The target is a transporter from Variovorax, possibly a single domain of it.

Target sequence: MNPDIQLRHDVFAQLNWDPAVNACDVDVCVENGVVTLRGEVADEAQRQAAERAARRTEGLTTLQNRLIVRDSAGLHTLTQRTA

Starting antibody Fv, numbered sequentially along each chain: VH: EVKLHQSGAELVNPGASVKISCKAPGYTFSIAIMEWVKQRPGHGLEWIGEIDIEDGETNYNEKFKDKATFTADTSSNTAYMQLSSLTSDDSAVYYCAKSYGLYWGQGTTVTVSS VL: DIELTQSPSSMYASLGERVTITCKASQDIGKMLNWFQQKPGKSPKTLIYHAKFLADGVPSRFSGSGSGQDYSLIISSLEFEDMGIYYCLQNKKRPFTFGGGTKLELK

Modelled complex:
């Protein structure tokens, strides 16, 4: 078995099992043992919860958290510019 | 292949306490969440509670808050559940489970004598 | 507390039969429902998590479906090794709760 495929499955399970994490828009990529989380989450608390859940995976050594927070970037920034 | 190893069967007197251990090999123990589950014949499975080993936060099912106490020792990769004031209703198989049930211990049978 | 009602509590089925076990939650649990198999003398084994994802090493004849309050575990073609007790568990809201179990026996 390819160990990157197994590691991806194990991280996916951690994200989707953990009740603190909404992983529906999270993609898990693994190359040469490096795990990358991509996609979108609702807020920074979700981004951190996803990282913490992923780190509970046995055999994970390198994690790159590239999740984007969905709700904060455009609308809040535009409204705050008038201040 | 990663297995949780629980301490052996216990035969105890009513009113006594027992401490069940659950050893979890691997690098993730210090950030793990450990679940504890009770199984009596005819009563199925009951969630006792959990401990977040990273910060020590516990969540107990209200039914067990005066019965069970969770602790952990990160230096030995071992979680513990102490059961106090034992009665015949506490005779059961007790399981630890890591990661919300992705990994299970083999179970510890507690028998409270009459 | 969220109550899970499993149906049936027990059943007999033949080899090759399609088996469906249901789990109904007392409120919406957002697919935070997991299925376990327990064989005699063994600890529970995870089959399905998050309503529909197969755990590692689980045969593809097992599947899960559902949303909201209504969930199902399906065995597409029953094998001899599938005998045992099946439990659902919700992990949406603490205290986490199990269904009452379904004992599956071969005819």
């Amino acid at each position: 078995m390819n160990p990157d495929i197994q590691l991806r499955h194990d991280v996916f399970a951690q994200l989707n099992w953990d009740p603190a994490v909404n992983a529906c828009d999270v993609d898990v990529c693994v190359e040469n043992g490096v795990v990358t989380l991509r996609g979108e989450v609702a807020d920074e608390a979700q981004r951190q919860a996803a990282e913490r859940a992923a780190r509970r995976t046995e055999g994970l050594t390198t994690l790159q958290n590239r999740l984007i927070v969905r709700d904060s970037a455009g609308l809040h920034t535009l409204t705050q510019r008038t201040a | 292949e990663v297995k949780l190893h629980q301490s052996g069967a216990e035969l105890v007197n009513p009113g006594a306490s027992v401490k069940i251990s659950c050893k979890a090999p691997g690098y993730t123990f210090s950030i793990a969440i450990m679940e504890w589950v009770k199984q009596r014949p005819g009563h199925g499975l009951e969630w006792i509670g959990e401990i977040d080993i990273e910060d020590g936060e516990t969540n107990y099912n209200e039914k067990f808050k005066d019965k069970a106490t969770f602790t952990a020792d990160t230096s030995s990769n071992t979680a513990y559940m102490q059961l106090s004031s034992l009665t015949s209703d506490d005779s059961a198989v007790y399981y630890c489970a890591k990661s919300y049930g992705l990994y299970w211990g083999q179970g510890t049978t507690v028998t409270v004598s009459s | 507390d969220i109550e899970l009602t499993q149906s049936p509590s027990s059943m007999y089925a033949s080899l090759g039969e399609r088996v469906t076990i249901t789990c109904k939650a007392s409120q919406d649990i957002g697919k935070m429902l997991n299925w376990f198999q327990q064989k005699p003398g063994k600890s529970p084994k995870t089959l399905i998590y998050h309503a529909k994802f197969l755990a590692d090493g689980v045969p593809s004849r097992f599947s899960g479906s559902g949303s909201g309050q209504d969930y199902s575990l399906i065995i597409s073609s029953l094998e001899f090794e599938d005998m045992g007790i099946y439990y659902c568990l919700q992990n949406k809201k603490r205290p986490f709760t199990f269904g009452g179990g379904t004992k599956l026996e071969l005819k």

All structures and binding effects are predictions from modeled interfaces, and none is measured.

Trial 1 combines VH S99R and Y100R in CDR-H3. S99 hydrogen-bonds to target Q14, and Y100 packs against target W17, D18 and P19. Under these mutations, predicted affinity falls sharply. The variant cannot be placed reliably on the target, so its contacts are unknown. Long, positive side chains may fit poorly near the target's own arginines, but the two effects cannot be separated here. The starting design remains the parent.

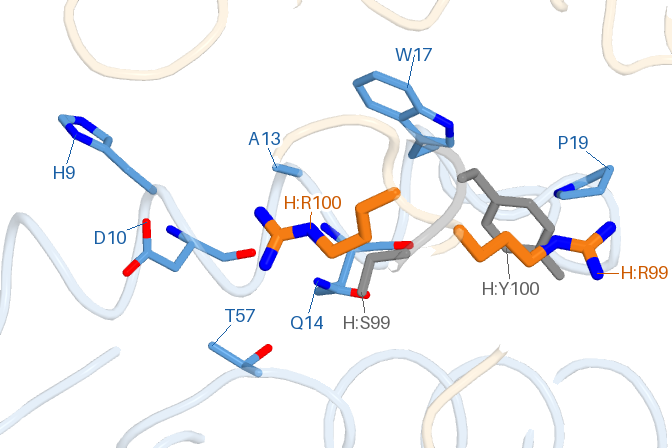
VH S99R and Y100R, laid onto the parent's pose near target Q14, W17 and P19, with old side chains gray, new ones orange and target residues blue. Here and below, any dashes link polar atoms that lie close in one sampled model; the discussion ignores those that don't recur across predictions.

Trial 2 makes VL M32R in CDR-L1, where methionine rests against target P19. The model says this mutation strengthens the interface. R32 keeps the P19 contact and hydrogen-bonds to the backbone of target N16, D18 and V21. The gain probably comes from the guanidinium group, which can donate hydrogen bonds to exposed carbonyls as methionine cannot. This variant becomes the parent.

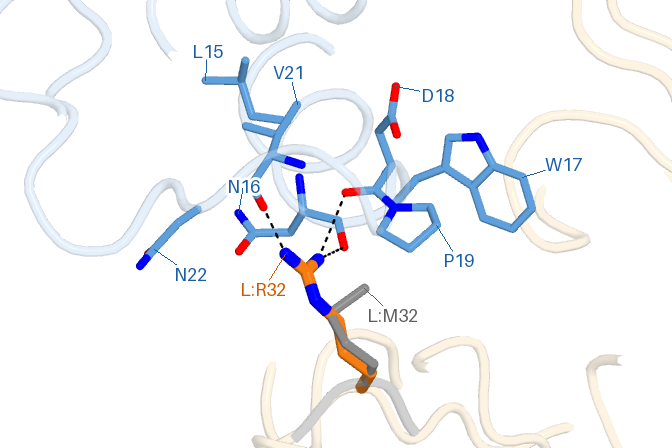
VL M32R beside target N16, D18, P19 and V21.

Trial 3 pairs VH S99D with VH L102Q. In the parent, S99 hydrogen-bonds to target Q14 and L102 only grazes target A13. The predicted verdict is a much improved binder. D99 packs against target R56 and forms a salt bridge with it, while Q102 takes over hydrogen bonding to Q14 and lies against target W17.

The surroundings also adjust. VH I31 and E54 gain contacts with target R52, and VL A55 meets W17, whereas VH I33 loses R56, VH Y100 loses W17 and VL Y49 loses A13. Adding a complementary charge while keeping a partner for Q14 plausibly explains the gain, though neither mutation can be credited alone. Both are carried into the new parent.

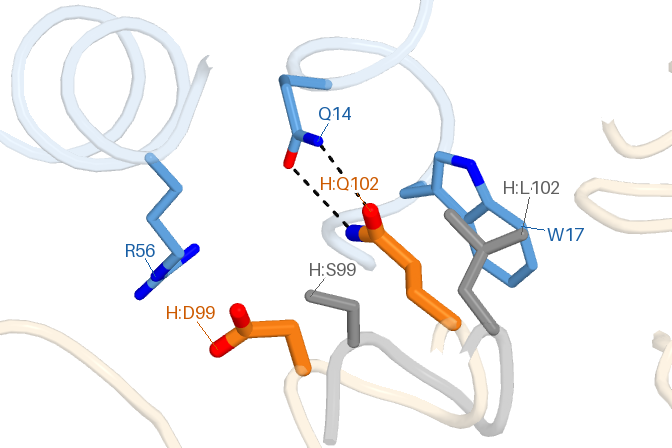
VH S99D and L102Q with target Q14, W17 and R56, the old binder laid onto the new pose.

Trial 4 makes VL F53Y in CDR-L2, where phenylalanine packs against target N16. As modeled, the mutation appears to leave binding unaffected. Y53 keeps N16 and also touches target F12, while VL Y49 regains target A13 and VL A55 loses target W17. The added hydroxyl finds no hydrogen-bond partner on the target, which may be why it brings no benefit. The parent is retained.

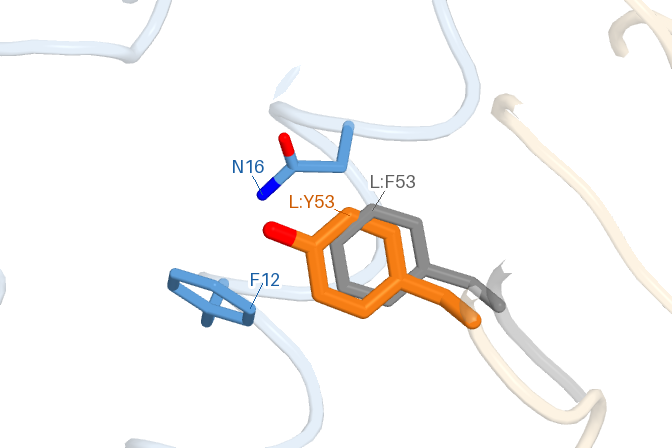
VL F53Y next to target F12 and N16.

Trial 5 combines VH Y100N and VL F53L. The rings being replaced lie against target D18 and P19 (Y100) and target N16 (F53). Under this pair, computed affinity drops steeply. N100 keeps only P19, while L53 still touches N16. VH I31 and E54 lose contacts with target R52, and VL H50 loses its hydrogen bond to N16. Asparagine probably covers the target loop less well than tyrosine, although F53L may share the cost. Neither mutation is kept.

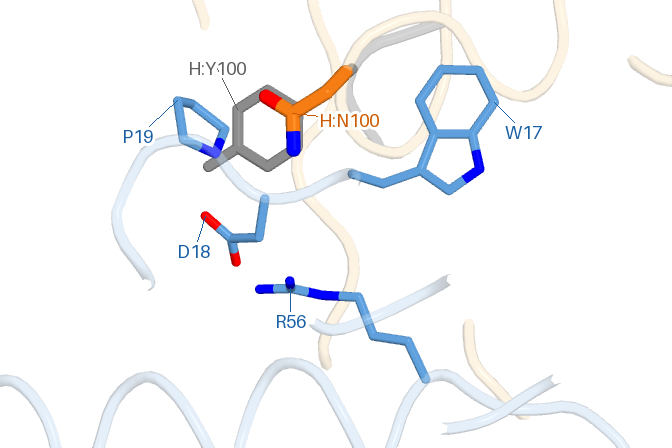
VH Y100N with target W17, D18, P19 and R56.

Trial 6 makes VH Y100K and G101V. Y100 sits on target D18 and P19, and G101 makes only glancing contact with target W17. The model says the pair greatly weakens the interface. K100 touches P19 and makes a backbone hydrogen bond to W17, but forms no salt bridge with D18, and V101 adds little contact. VH T28 and Y103 gain hydrogen bonds to target E58 and Q14, respectively, while the same R52 and N16 contacts disappear as in trial 5. Loss of the ring is again a plausible cause, with valine's share unresolved. The parent stands.

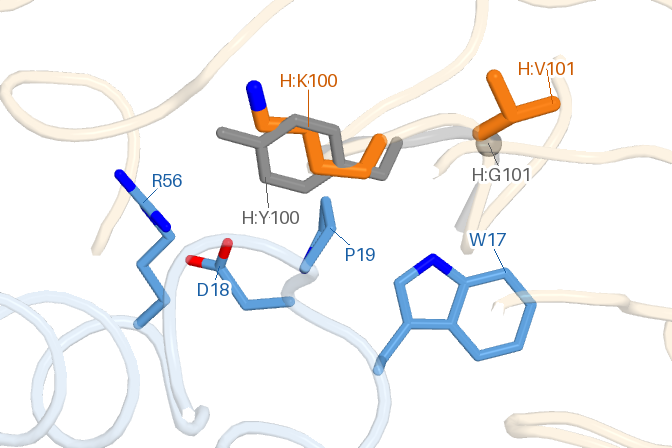
VH Y100K and G101V near target W17, D18, P19 and R56.

Trial 7 joins VH I31L, in CDR-H1, to VL F53Y. I31 packs against target R55 and R56, and its backbone hydrogen-bonds to target R52 and R56; F53 touches target N16. The variant is predicted to be an equivalent binder. L31 keeps the backbone bonds and the R55 contact but no longer packs on R56, and Y53 stays on N16. Both changes seem conservative enough to preserve the fit, and the parent is unchanged.

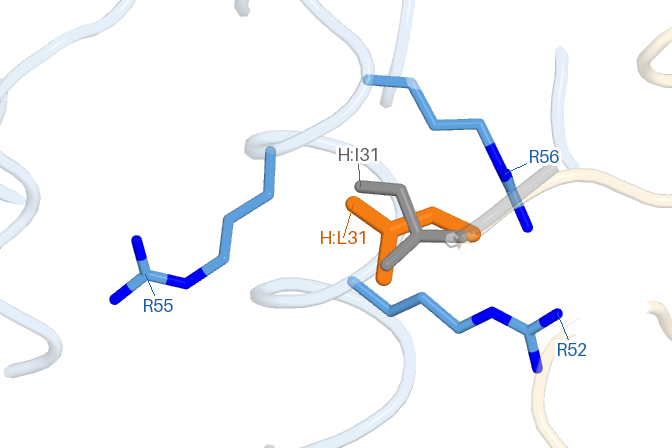
VH I31L with target R52, R55 and R56.

Trial 8 tests VH I31L alone, replacing the isoleucine that lies among target R52, R55 and R56. In the model, binding appears essentially unaffected. L31 makes the same contacts as in trial 7, suggesting that the backbone hydrogen bonds matter more here than where the side chain branches. The parent keeps I31.

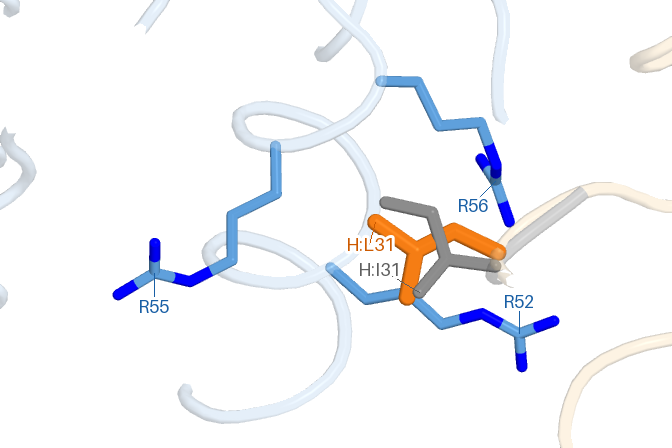
VH I31L, made alone, beside target R52, R55 and R56.

Trial 9 makes VH G101P, at the CDR-H3 glycine that brushes target W17. Under this mutation, predicted affinity holds steady. P101 likewise has little contact with W17. VH Y27 and T28 gain hydrogen bonds to target E58, while VH I31 and E54 lose contacts with target R52 and VH D99 loses its packing on target R56. The loop seems to accept proline's restricted backbone, with gains and losses roughly balanced. The mutation is not adopted.

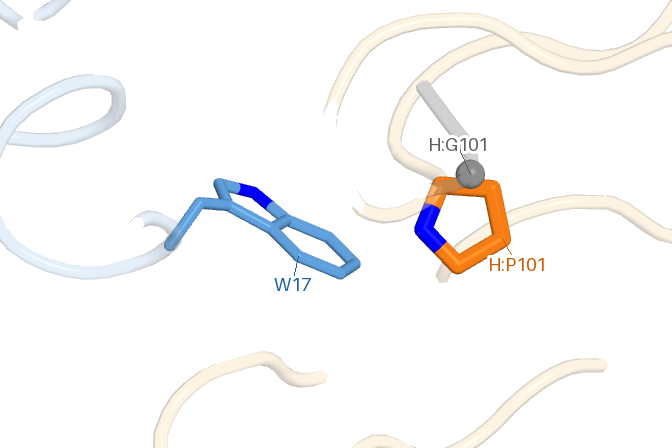
VH G101P next to target W17.

Trial 10 makes VL Y49W, at a framework tyrosine that packs against target N16 and W17. The model says the mutation weakens the interface. W49 keeps both contacts and adds target A13, and the VH Y100 backbone gains a hydrogen bond to W17. However, VL H50 and F53 lose contacts with N16, and VL A55 loses W17. The larger indole probably disturbs its neighbors' fit by more than its extra contact is worth. Y49 stays.

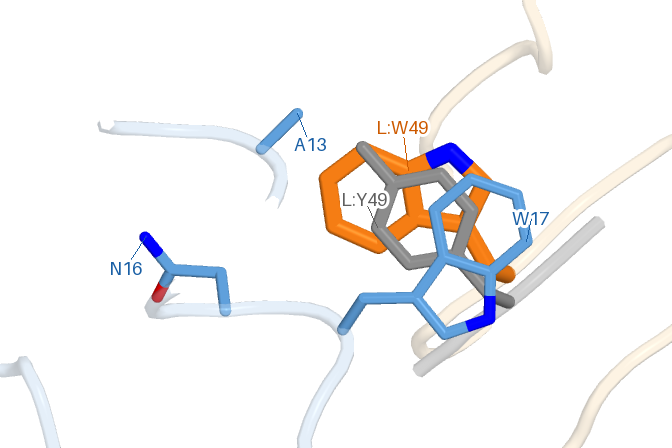
VL Y49W with target A13, N16 and W17.

Trial 11 combines VH G101P and VL F53Y, at residues that skim target W17 and pack against target N16, respectively. The computed verdict is an equivalent binder. P101 remains marginal to W17, Y53 touches target F12 as well as N16, and contacts shift from target R52 and R56 toward E58 as in trial 9. These individually neutral mutations show no sign of cooperating, and the parent is retained.

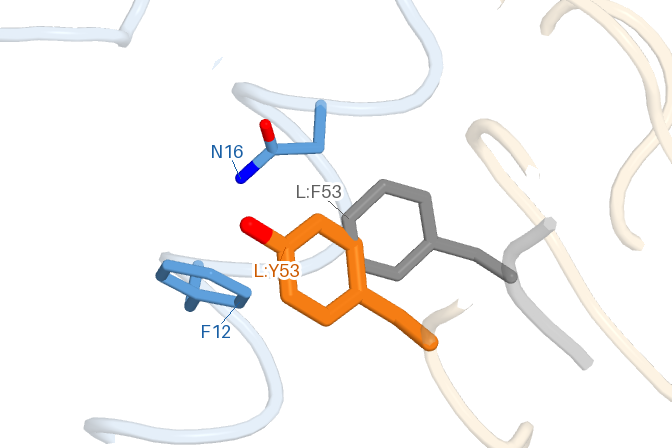
VL F53Y beside target F12 and N16.

Trial 12 makes VH Y100R alone, replacing the ring on target D18 and P19. As modeled, this appears to impair binding severely. No dependable pose emerges, so new contacts cannot be assigned. The single mutation is enough to cause a large loss in this parent. Together with the asparagine and lysine variants, it suggests that the loop needs tyrosine's broad, flat surface, and that a positive charge is no substitute despite the nearby D18. Y100 is kept.

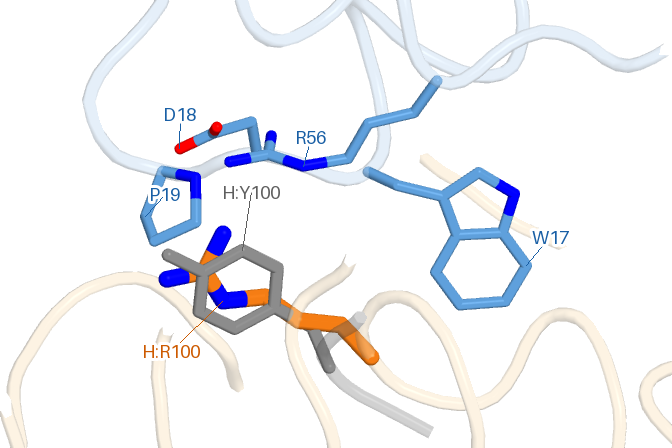
VH Y100R near target W17, D18, P19 and R56.

Trial 13 makes VH Q102N, shortening the side chain that hydrogen-bonds to target Q14 and packs against target W17. Under this mutation, expected affinity goes down sharply. N102 still packs against W17 and now hydrogen-bonds to it instead of Q14. VH Y27 and T28 gain bonds to target E58, but VH I31 loses its bond to target R52, VL H50 loses its bond to target N16, and VL A55 leaves W17. With one methylene fewer, the amide probably cannot reach Q14. The parent keeps Q102.

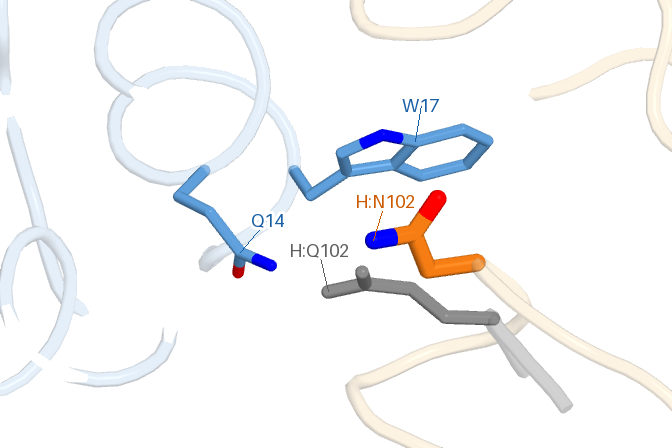
VH Q102N with target Q14 and W17.

Trial 14 pairs VH I31L with VL K92R. I31 contacts target R52, R55 and R56, whereas K92, in CDR-L3, has no consistent contact with the target. The model says the pair leaves the interface about as strong as before. L31 behaves as in trial 8, and VL R92 also fails to engage the target, so exchanging one positive residue for another there probably matters little. Neither mutation is carried forward.

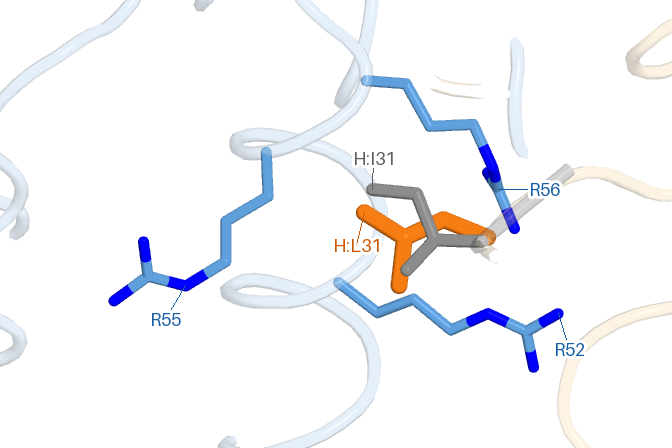
VH I31L among target R52, R55 and R56.

Trial 15 makes VL Y49Q, replacing the ring against target N16 and W17. The predicted verdict is a strongly impaired binder. Q49 keeps only W17, and VL H50 loses its hydrogen bond to N16. A new salt bridge from VH K3 to target E58 does not compensate. Since tryptophan also fares worse, the site seems to need a ring of about tyrosine's size. The parent is retained.

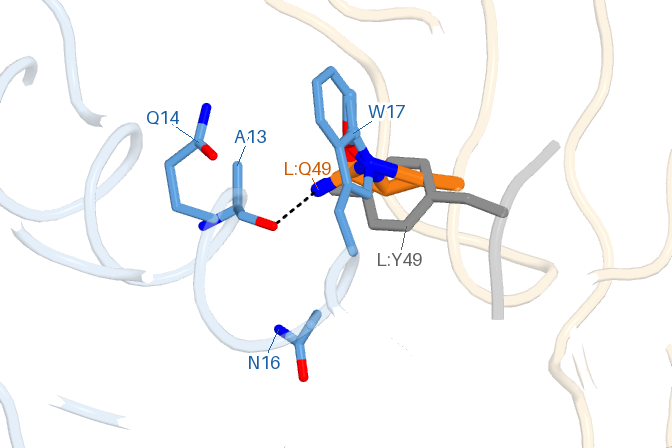
VL Y49Q near target A13, Q14, N16 and W17.

The best design overall is the parent from trial 3, which carries VL M32R, VH S99D and VH L102Q and is predicted to bind far better than the start, with a confidently modeled interface.

Final sequence: VH: EVKLHQSGAELVNPGASVKISCKAPGYTFSIAIMEWVKQRPGHGLEWIGEIDIEDGETNYNEKFKDKATFTADTSSNTAYMQLSSLTSDDSAVYYCAKDYGQYWGQGTTVTVSS VL: DIELTQSPSSMYASLGERVTITCKASQDIGKRLNWFQQKPGKSPKTLIYHAKFLADGVPSRFSGSGSGQDYSLIISSLEFEDMGIYYCLQNKKRPFTFGGGTKLELK

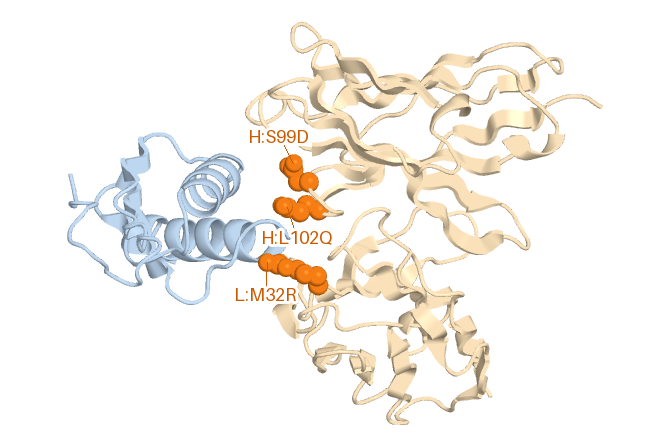
The whole final complex, with the target pale blue, the binder pale orange and side chains that differ from the start as orange spheres.

The predictions favor a binder that meets the target's helical arginines with acidic side chains: VH D99 at R56, and VH D52 and E54 at R52, though the latter two are untested by mutation. Target Q14 favors an amide with glutamine's reach at VH 102, and the exposed backbone from target N16 to V21 favors arginine at VL 32. Tyrosines are preferred at VH 100, over target D18 and P19, and at VL 49, against target N16 and W17. The hydrogen bond from VL H50 to N16 also looks worth preserving, as it disappears in several of the weaker variants.

VH I31L, VH G101P, VL F53Y and VL K92R are tolerated without predicted gain. The changes to avoid are replacing VH Y100 with a basic or small polar residue, shortening VH Q102, and exchanging VL Y49 for a bulkier ring or a flexible polar side chain.